# Exploring a minibinder interface with an ArnR1-like protein

The starting design is a 93-residue minibinder that lays its fourth helix across a largely hydrophobic surface, supported by its first two helices. Its target is an ArnR1-like winged helix-turn-helix domain-containing protein from Nitrosopumilus ureiphilus.

Target sequence: MSKKGFYDIFEYLMKHESMYYNEILKYAQNNKIVDSRASITTMLNWMVSFGLLERHEITDVRPMRTKYNVSKKGQSALNKIKSVDL

Starting binder sequence: MDEEELERLFDEMKERLREAVERVRNPEELIEAVERHAREFFREFIEAAEEGGSPAASGLSPGDRRFMSQLPSAFLKILALELLEEREEERQQ

Predicted complex (target, then binder):
């Protein structure tokens, strides 16, 4: 039985129009993909830098919240990975 | 490591991978290029984090270390497929 990992988080993000940071973290922790938020923060920063996610700061609430959506490039990337066995 | 240094490291690894993908002739060579560059990226990321005085790299739990060590492979596979597709489109013109 394979353990859930990065691609499971990526697919979960694909199923939603957008997700807040804490929602992504909770999913990853509940599925035992990571032990700490630092790993999720790093993954999200890498995904944004790679152009797979778009980051949005929600500044009209306190504390300020951050949410993410999968970019068109990110959608295409995941679909290609699923259609090819690499 | 701050966010700007991380982006610079990503840009450097993207260019190294681009050069390798241009020369790839079969799926096995593509896999080897991705795996080689992923190991290099992770090593450089850990070294930069340790030099920057980040306790996160030295204090990672086993599960977090395993997750973090697998991220470069995932990202470079995605990039490699994009680069290969671009190469194939150019060859069909």
């Amino acid at each position: 039985m394979s353990k859930k990992g990065f691609y499971d988080i990526f697919e979960y993000l694909m199923k939603h129009e957008s997700m807040y940071y804490n929602e992504i973290l909770k999913y990853a922790q509940n599925n035992k993909i990571v032990d700490s938020r630092a790993s999720i923060t790093t993954m999200l920063n890498w995904m944004v830098s790679f152009g797979l996610l778009e980051r949005h700061e929600i500044t009209d609430v306190r504390p300020m919240r951050t949410k993410y959506n999968v970019s068109k490039k990110g959608q295409s990337a995941l679909n290609k990975i699923k259609s090819v066995d690499l | 490591m701050d966010e700007e240094e991380l982006e610079r490291l990503f840009d450097e690894m993207k260019e190294r991978l681009r050069e390798a993908v241009e020369r790839v002739r079969n799926p096995e060579e593509l896999i080897e290029a991705v795996e080689r560059h992923a190991r290099e990226f992770f090593r450089e990321f850990i070294e930069a984090a340790e030099e920057g005085g980040s306790p996160a790299a030295s204090g990672l739990s086993p599960g977090d270390r395993r997750f973090m060590s697998q991220l470069p492979s995932a990202f470079l596979k995605i990039l490699a497929l994009e680069l290969l597709e671009e190469r194939e489109e150019e060859r069909q013109q």

Binder Phe67, Leu71, Phe75 and Ile78 line the contact face, and side chains from three helices gather around target Trp46. All structures and effects on binding described here come from computation, not experiment.

Each round makes substitutions in the parent sequence, the best binder so far.

## Round 1

What happens on changing Leu6 to Met, Ser61 to Tyr and Pro72 to Lys? Leu6 and Pro72 rest against target Trp46, while Ser61 hydrogen-bonds to target Asp35.

The variant ranks far lower and cannot be placed reliably on the target. A charge beside the tryptophan or a bulky ring in the loop may be responsible, but the effects cannot be separated.

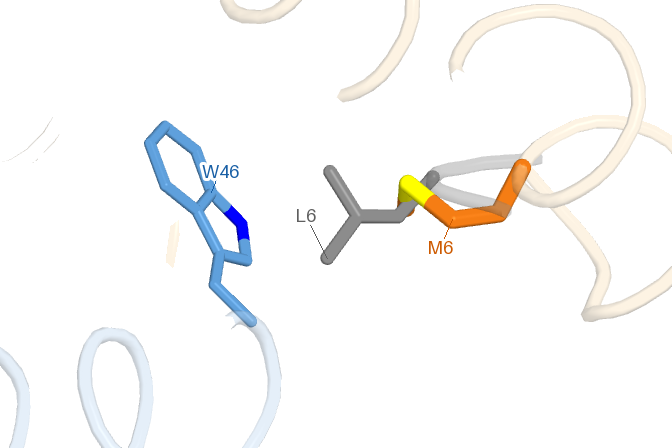
Leu6 to Met beside target Trp46, with the old side chain gray, the new one orange and the target blue. Dashes in these pictures mark polar contacts in a single prediction; the discussion ignores those that don't recur across predictions.

## Round 2

How does the binder respond to changing Phe67 to Leu and Lys77 to Arg? Phe67 touches target Phe6, Ile9, Ile33, Val34, Ser39 and Met43; Lys77 hydrogen-bonds to the backbone of target Leu86.

It ranks about the same, so the parent sequence stays. Leucine reaches only target Phe6, Val34 and Met43, while arginine preserves the backbone bond. Gains elsewhere, including a bond from binder Gln70 to the backbone of target Phe6, may offset the lost packing.

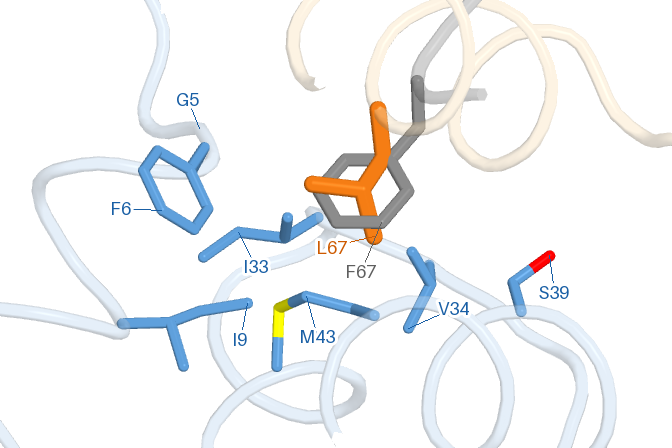
Phe67 to Leu among target Phe6, Ile9, Ile33, Val34 and Met43.

## Round 3

What comes of changing Ile31 to Leu and Glu82 to Leu? Ile31 contacts target Leu86, and Glu82 forms a salt bridge with target Lys73.

The pair is predicted to impair binding. Leu82 touches that lysine without pairing with its charge, and Leu31 makes no lasting contact. Binder Lys77 also loses its bond to target Leu86, and binder Leu81 its packing there. Either the missing bridge or this loosened edge could matter.

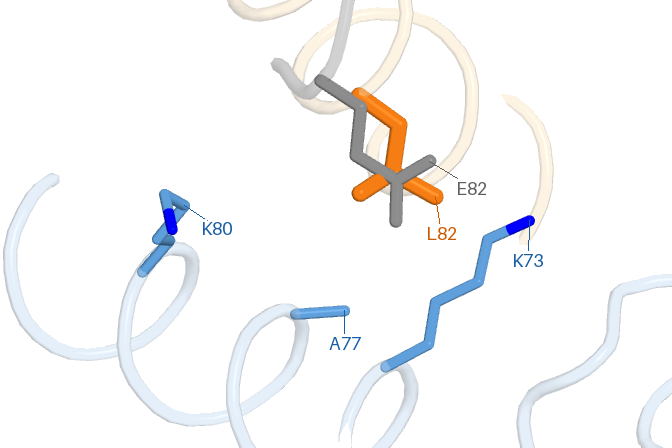
Glu82 to Leu near target Lys73, Ala77 and Lys80.

## Round 4

What if two rings go at once, Phe67 to Leu and Phe75 to Leu? Phe67 occupies the patch around target Ile33 and Val34, while Phe75 meets target Phe6, Trp46, Met47, Phe50 and Leu52.

This design ranks much worse. Leu67 loses target Ile9 and Ile33, and Leu75 keeps only target Trp46 and Phe50. Since Leu67 is tolerated in round 2, shrinking both rings together may remove too much packing.

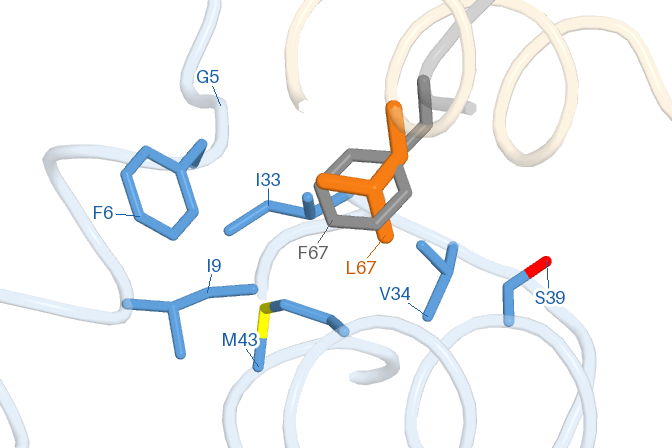
Phe67 to Leu with target Phe6, Ile33, Val34, Ser39 and Met43.

## Round 5

What is the effect of changing Asp64 to Gly and Glu85 to Arg? Asp64 hydrogen-bonds to the target backbone at Asp35 and Ser36 and to the side chains of target Ser36 and Ser39. Glu85 pairs with target Lys80.

The substitutions are predicted to impair binding severely, and no dependable complex emerges. Glycine cannot supply those side-chain bonds, and arginine may repel the lysine.

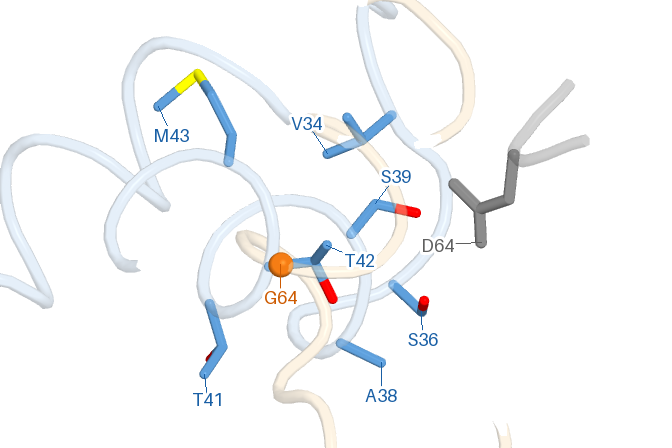
Asp64 to Gly, overlaid on the parent's pose, near target Ser36 and Ser39.

## Round 6

How do Phe41 to Ile, Ala74 to Pro and Glu85 to Leu fare together? Phe41 lies against target Trp46, Ala74 touches target Phe6 and Tyr7, and Glu85 bridges to target Lys80.

They rank far below the parent sequence, with the binding arrangement uncertain. Lost aromatic packing or a hydrophobic group facing the lysine could contribute, but no substitution can be singled out.

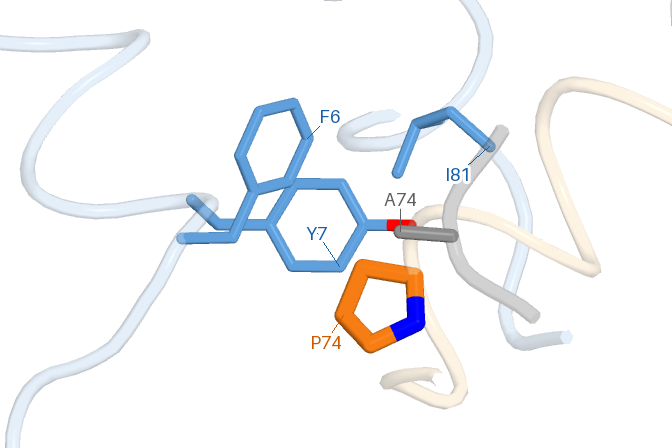
Ala74 to Pro, overlaid on the parent's pose, beside target Phe6, Tyr7 and Ile81.

## Round 7

What follows from changing Asp64 to Glu and Phe75 to Ile? Asp64 bonds to target Ser36 and Ser39, and Phe75 sits among target Phe6, Trp46 and Phe50.

The result ranks far worse and has no trustworthy placement. Glutamate keeps the charge but may be too long for the hydrogen bonds, while branched isoleucine may fill the ring's space poorly.

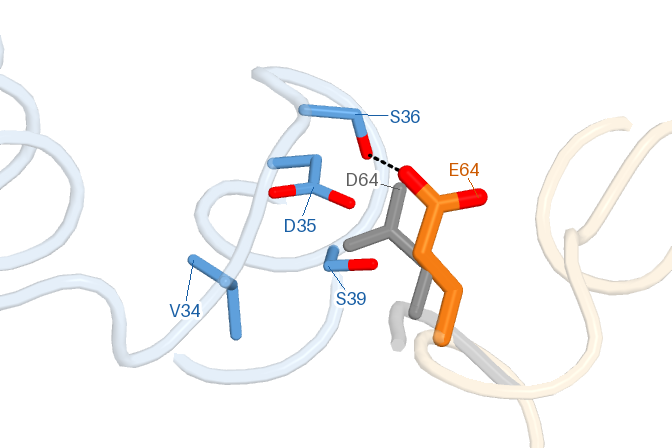
Asp64 to Glu beside target Val34, Asp35, Ser36 and Ser39.

## Round 8

Where does the design rank after changing Phe45 to Trp, Asp64 to Arg and Lys77 to Phe? The original residues contact target Trp46, the region around target Ser36, and target Leu86, respectively.

Much lower, and its position on the target is unresolved. Arginine cannot accept hydrogen bonds as aspartate does, and phenylalanine's ring cannot donate one as lysine does, so both polar attachments may be lost.

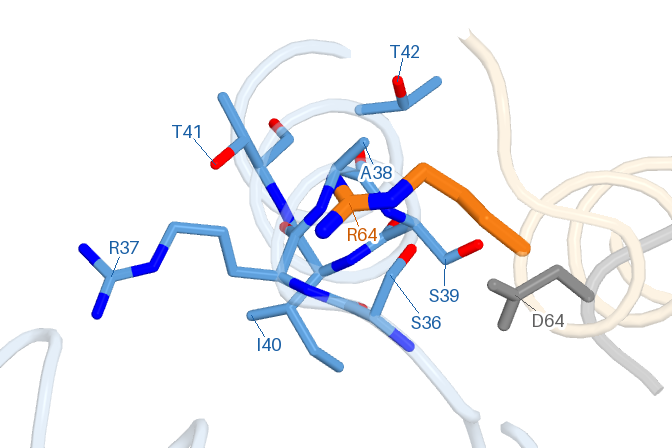
Asp64 to Arg, overlaid on the parent's pose, along target Ser36 through Thr42.

## Round 9

What about Phe75 to Val, Ile78 to Thr and Glu85 to Asp? Phe75 meets the target's aromatic cluster, Ile78 touches target Leu52, Ala77 and Ile81, and Glu85 pairs with target Lys80.

Predicted binding is greatly impaired, with no reliable pose. Shrinking side chains on neighboring helical turns, and making one polar, plausibly leaves the hydrophobic surface poorly covered.

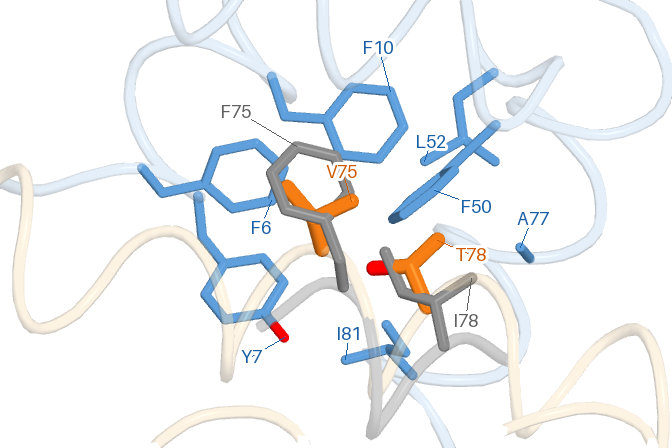
Phe75 to Val and Ile78 to Thr near target Phe6, Phe50, Leu52 and Ile81.

## Round 10

Does the ranking move on changing Phe10 to Leu, Phe41 to Asp and Lys77 to Tyr? Both phenylalanines touch target Trp46, Phe10 also reaches target Phe50, and Lys77 bonds to target Leu86.

Yes, the variant ranks far lower, without a convincing docked structure. A carboxylate within the aromatic cluster is a likely burden, although the other substitutions may add to it.

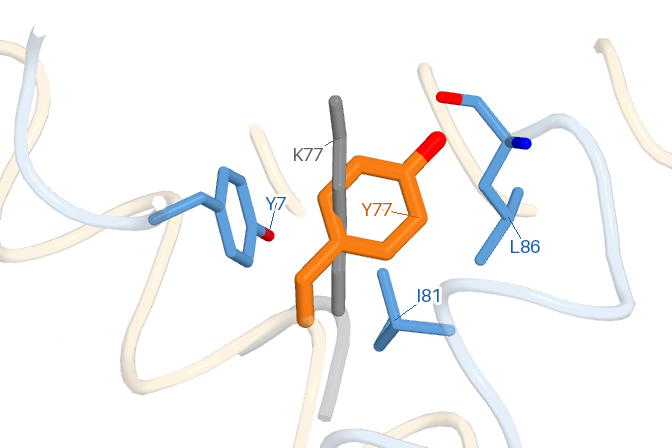
Lys77 to Tyr, overlaid on the parent's pose, near target Tyr7, Ile81 and Leu86.

## Round 11

How does the interface take Phe75 to Tyr and Leu81 to Lys? Phe75's neighbors include target Met47 and Leu52, while Leu81 rests on target Ile81 and Leu86.

The design ranks much worse, and its contacts cannot be assigned with confidence. Both substitutions bring polar groups to nonpolar surroundings, where they may shed water without finding a partner.

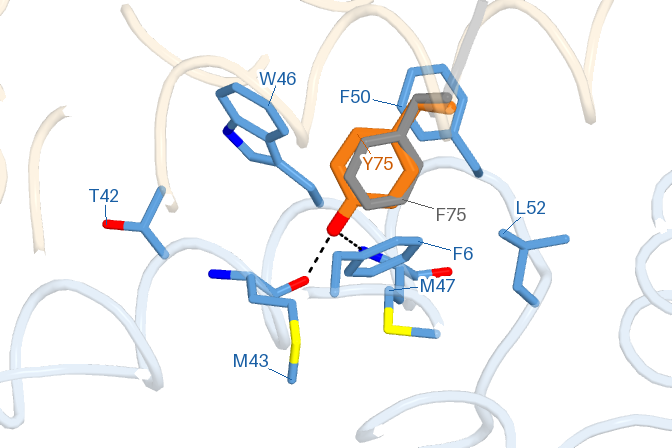
Phe75 to Tyr among target Phe6, Trp46, Met47, Phe50 and Leu52.

## Round 12

What results from combining Leu6 to Met, Ala74 to Pro and Glu85 to Asp? Leu6 touches target Trp46, Ala74 meets target Phe6 and Tyr7, and Glu85 bridges to target Lys80.

This combination is predicted to improve binding and becomes the parent sequence. Met6 only grazes the tryptophan, Pro74 keeps both aromatic neighbors, and Asp85 retains the salt bridge. Proline's ring may fit those aromatics more snugly, but the contacts do not explain the gain. Each substitution also appears in an earlier, much lower-ranking variant, so a poor combination need not rule out its parts.

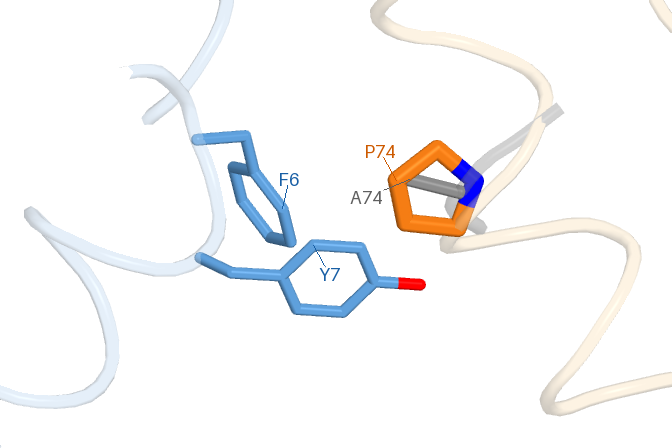
Ala74 to Pro against target Phe6 and Tyr7.

## Round 13

What do Glu12 to Trp and Gln70 to Lys do? Neither original residue holds a steady contact with the target.

Together they rank far lower, leaving no credible placement. The parent's contacts offer no explanation; an effect on the binder's fold or surface charge is possible.

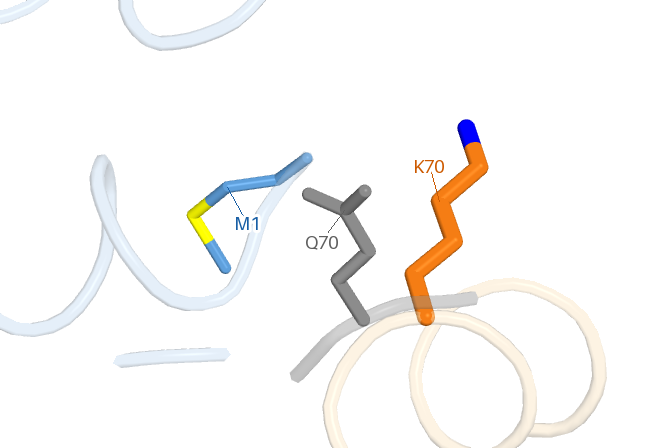
Gln70 to Lys near target Met1.

## Round 14

How does the binder fare on changing Glu35 to Asp and Phe75 to Leu? Glu35 has no stable target contact, whereas Phe75 touches target Phe6, Trp46, Met47, Phe50 and Leu52.

The ranking is essentially unchanged, and the parent sequence is kept. Leu75 retains the aromatic partners, and new contacts, including binder Leu76 with target Phe50, may compensate for the rest. Binder Phe67 is intact here, which could explain the contrast with round 4, though the parent also differs.

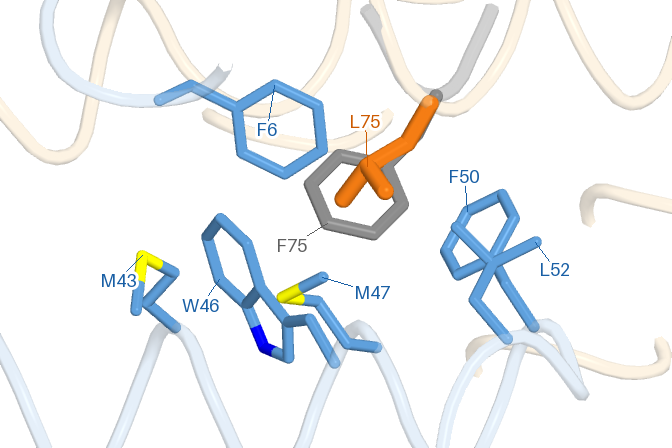
Phe75 to Leu among target Phe6, Trp46, Met47, Phe50 and Leu52.

## Round 15

What happens with Arg66 to Ile, Leu71 to Phe and Pro74 to Arg? Arg66 touches target Lys3, Leu71 nestles among target Phe6, Met43 and Trp46, and Pro74 meets target Phe6 and Tyr7.

The set is predicted to impair binding sharply, and the pose becomes uncertain. Larger side chains at binder positions 71 and 74 may crowd target Phe6.

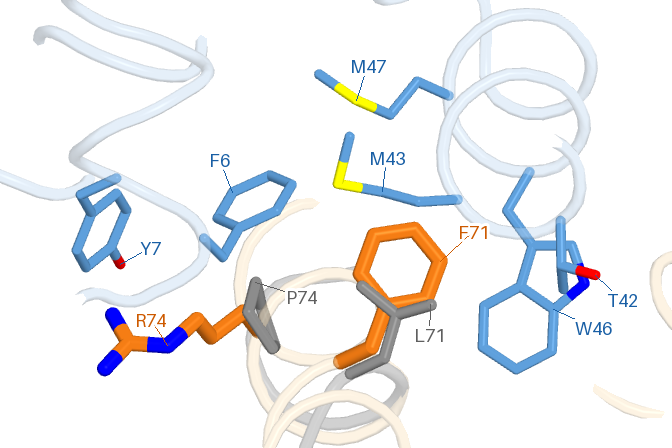
Leu71 to Phe and Pro74 to Arg near target Phe6, Tyr7, Met43 and Trp46.

## Round 16

What is the outcome of changing Glu7 to Arg and Leu71 to Met? Glu7 has no persistent target partner; Leu71 links target Phe6, Met43 and Trp46.

The variant ranks worse. Met71 keeps only target Met43, and binder Lys77 loses its bond to target Leu86. Branched leucine probably fills this space better than flexible methionine, though the charge reversal may also count.

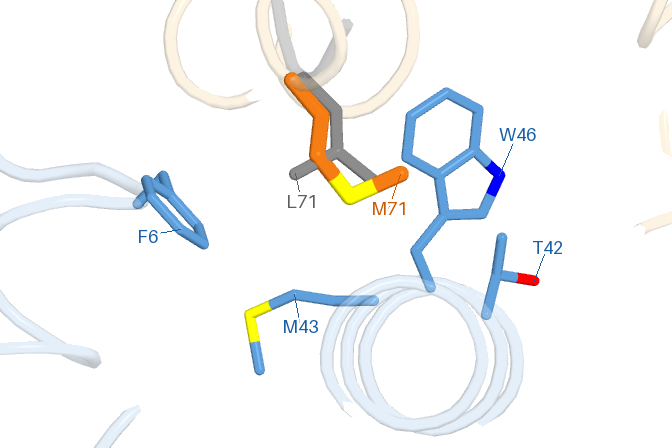
Leu71 to Met among target Phe6, Thr42, Met43 and Trp46.

## Round 17

Where do Phe45 to Leu, Phe67 to Leu and Met68 to Ala leave the design? Phe45 touches target Trp46, Phe67 covers the patch around target Val34, and Met68 meets target Ser39, Thr42 and Trp46.

It ranks far lower, with no well-defined complex. All three side chains shrink, so the combined loss of packing is a plausible cause.

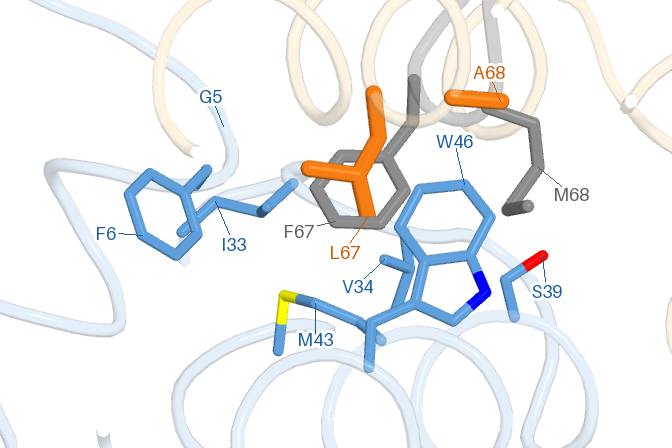
Phe67 to Leu and Met68 to Ala near target Val34, Ser39, Met43 and Trp46.

## Round 18

What comes of changing Ile31 to Ser and Asp85 to Asn? Ile31 rests on target Leu86, and Asp85 forms the salt bridge with target Lys80.

The pair ranks higher and is carried forward. Ser31 still touches the leucine, while Asn85 has no steady partner. Binder Phe67 trades target Phe6 for Gly5, and binder Leu81 loses contact with target Lys80. The salt bridge appears dispensable here, but the contacts do not reveal why the ranking rises.

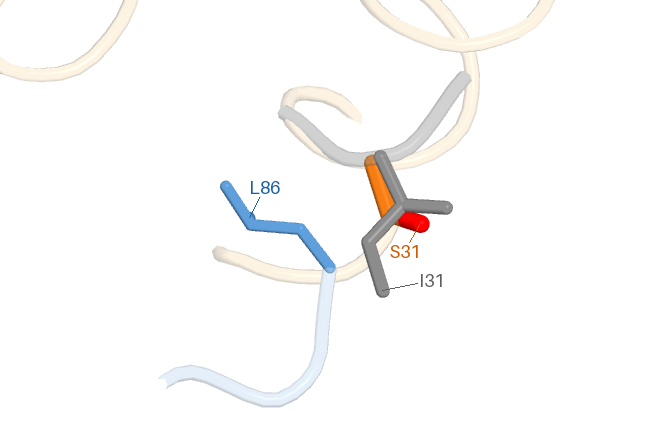
Ile31 to Ser beside target Leu86.

## What does this target want from a binder?

The best design comes from round 18 and ranks far above the start, with a confidently predicted interface. It carries Leu6 to Met, Ile31 to Ser, Ala74 to Pro and Glu85 to Asn, none of them tested alone.

Final binder sequence: MDEEEMERLFDEMKERLREAVERVRNPEELSEAVERHAREFFREFIEAAEEGGSPAASGLSPGDRRFMSQLPSPFLKILALELLNEREEERQQ

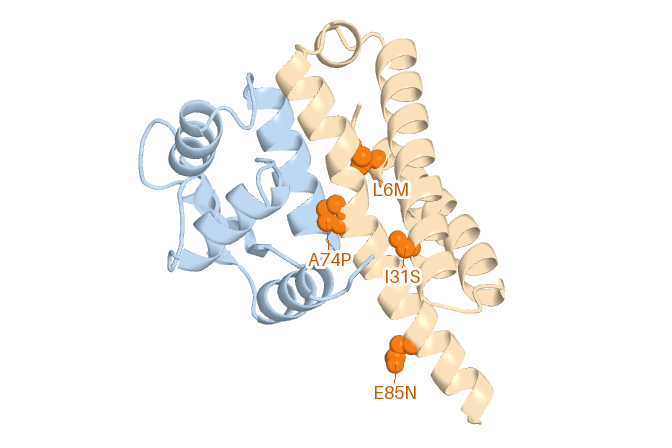
The final complex, with the target pale blue, the binder pale orange and side chains that differ from the start as orange spheres.

The predictions favor a closely fitted hydrophobic helix face. Binder Phe67, Met68, Leu71, Phe75 and Ile78 cover the surface around target Phe6, Met43, Trp46 and Leu52, while binder Phe10, Phe41 and Phe45 help enclose the tryptophan. Leucine can be tolerated at binder position 67 or 75, but the variant with both ranks poorly. Position 74 suits a compact residue such as proline or alanine.

They also favor keeping two polar attachments: a short hydrogen-bond acceptor, aspartate, at binder position 64 for target Ser36 and Ser39, and a donor, lysine or arginine, at position 77 for the backbone of target Leu86. At the rim, binder positions 31 and 85 accept small, neutral polar residues.

The predictions weigh against combinations that put polar or charged groups in the hydrophobic center, shrink several central side chains, add bulk beside target Phe6 or replace binder Asp64.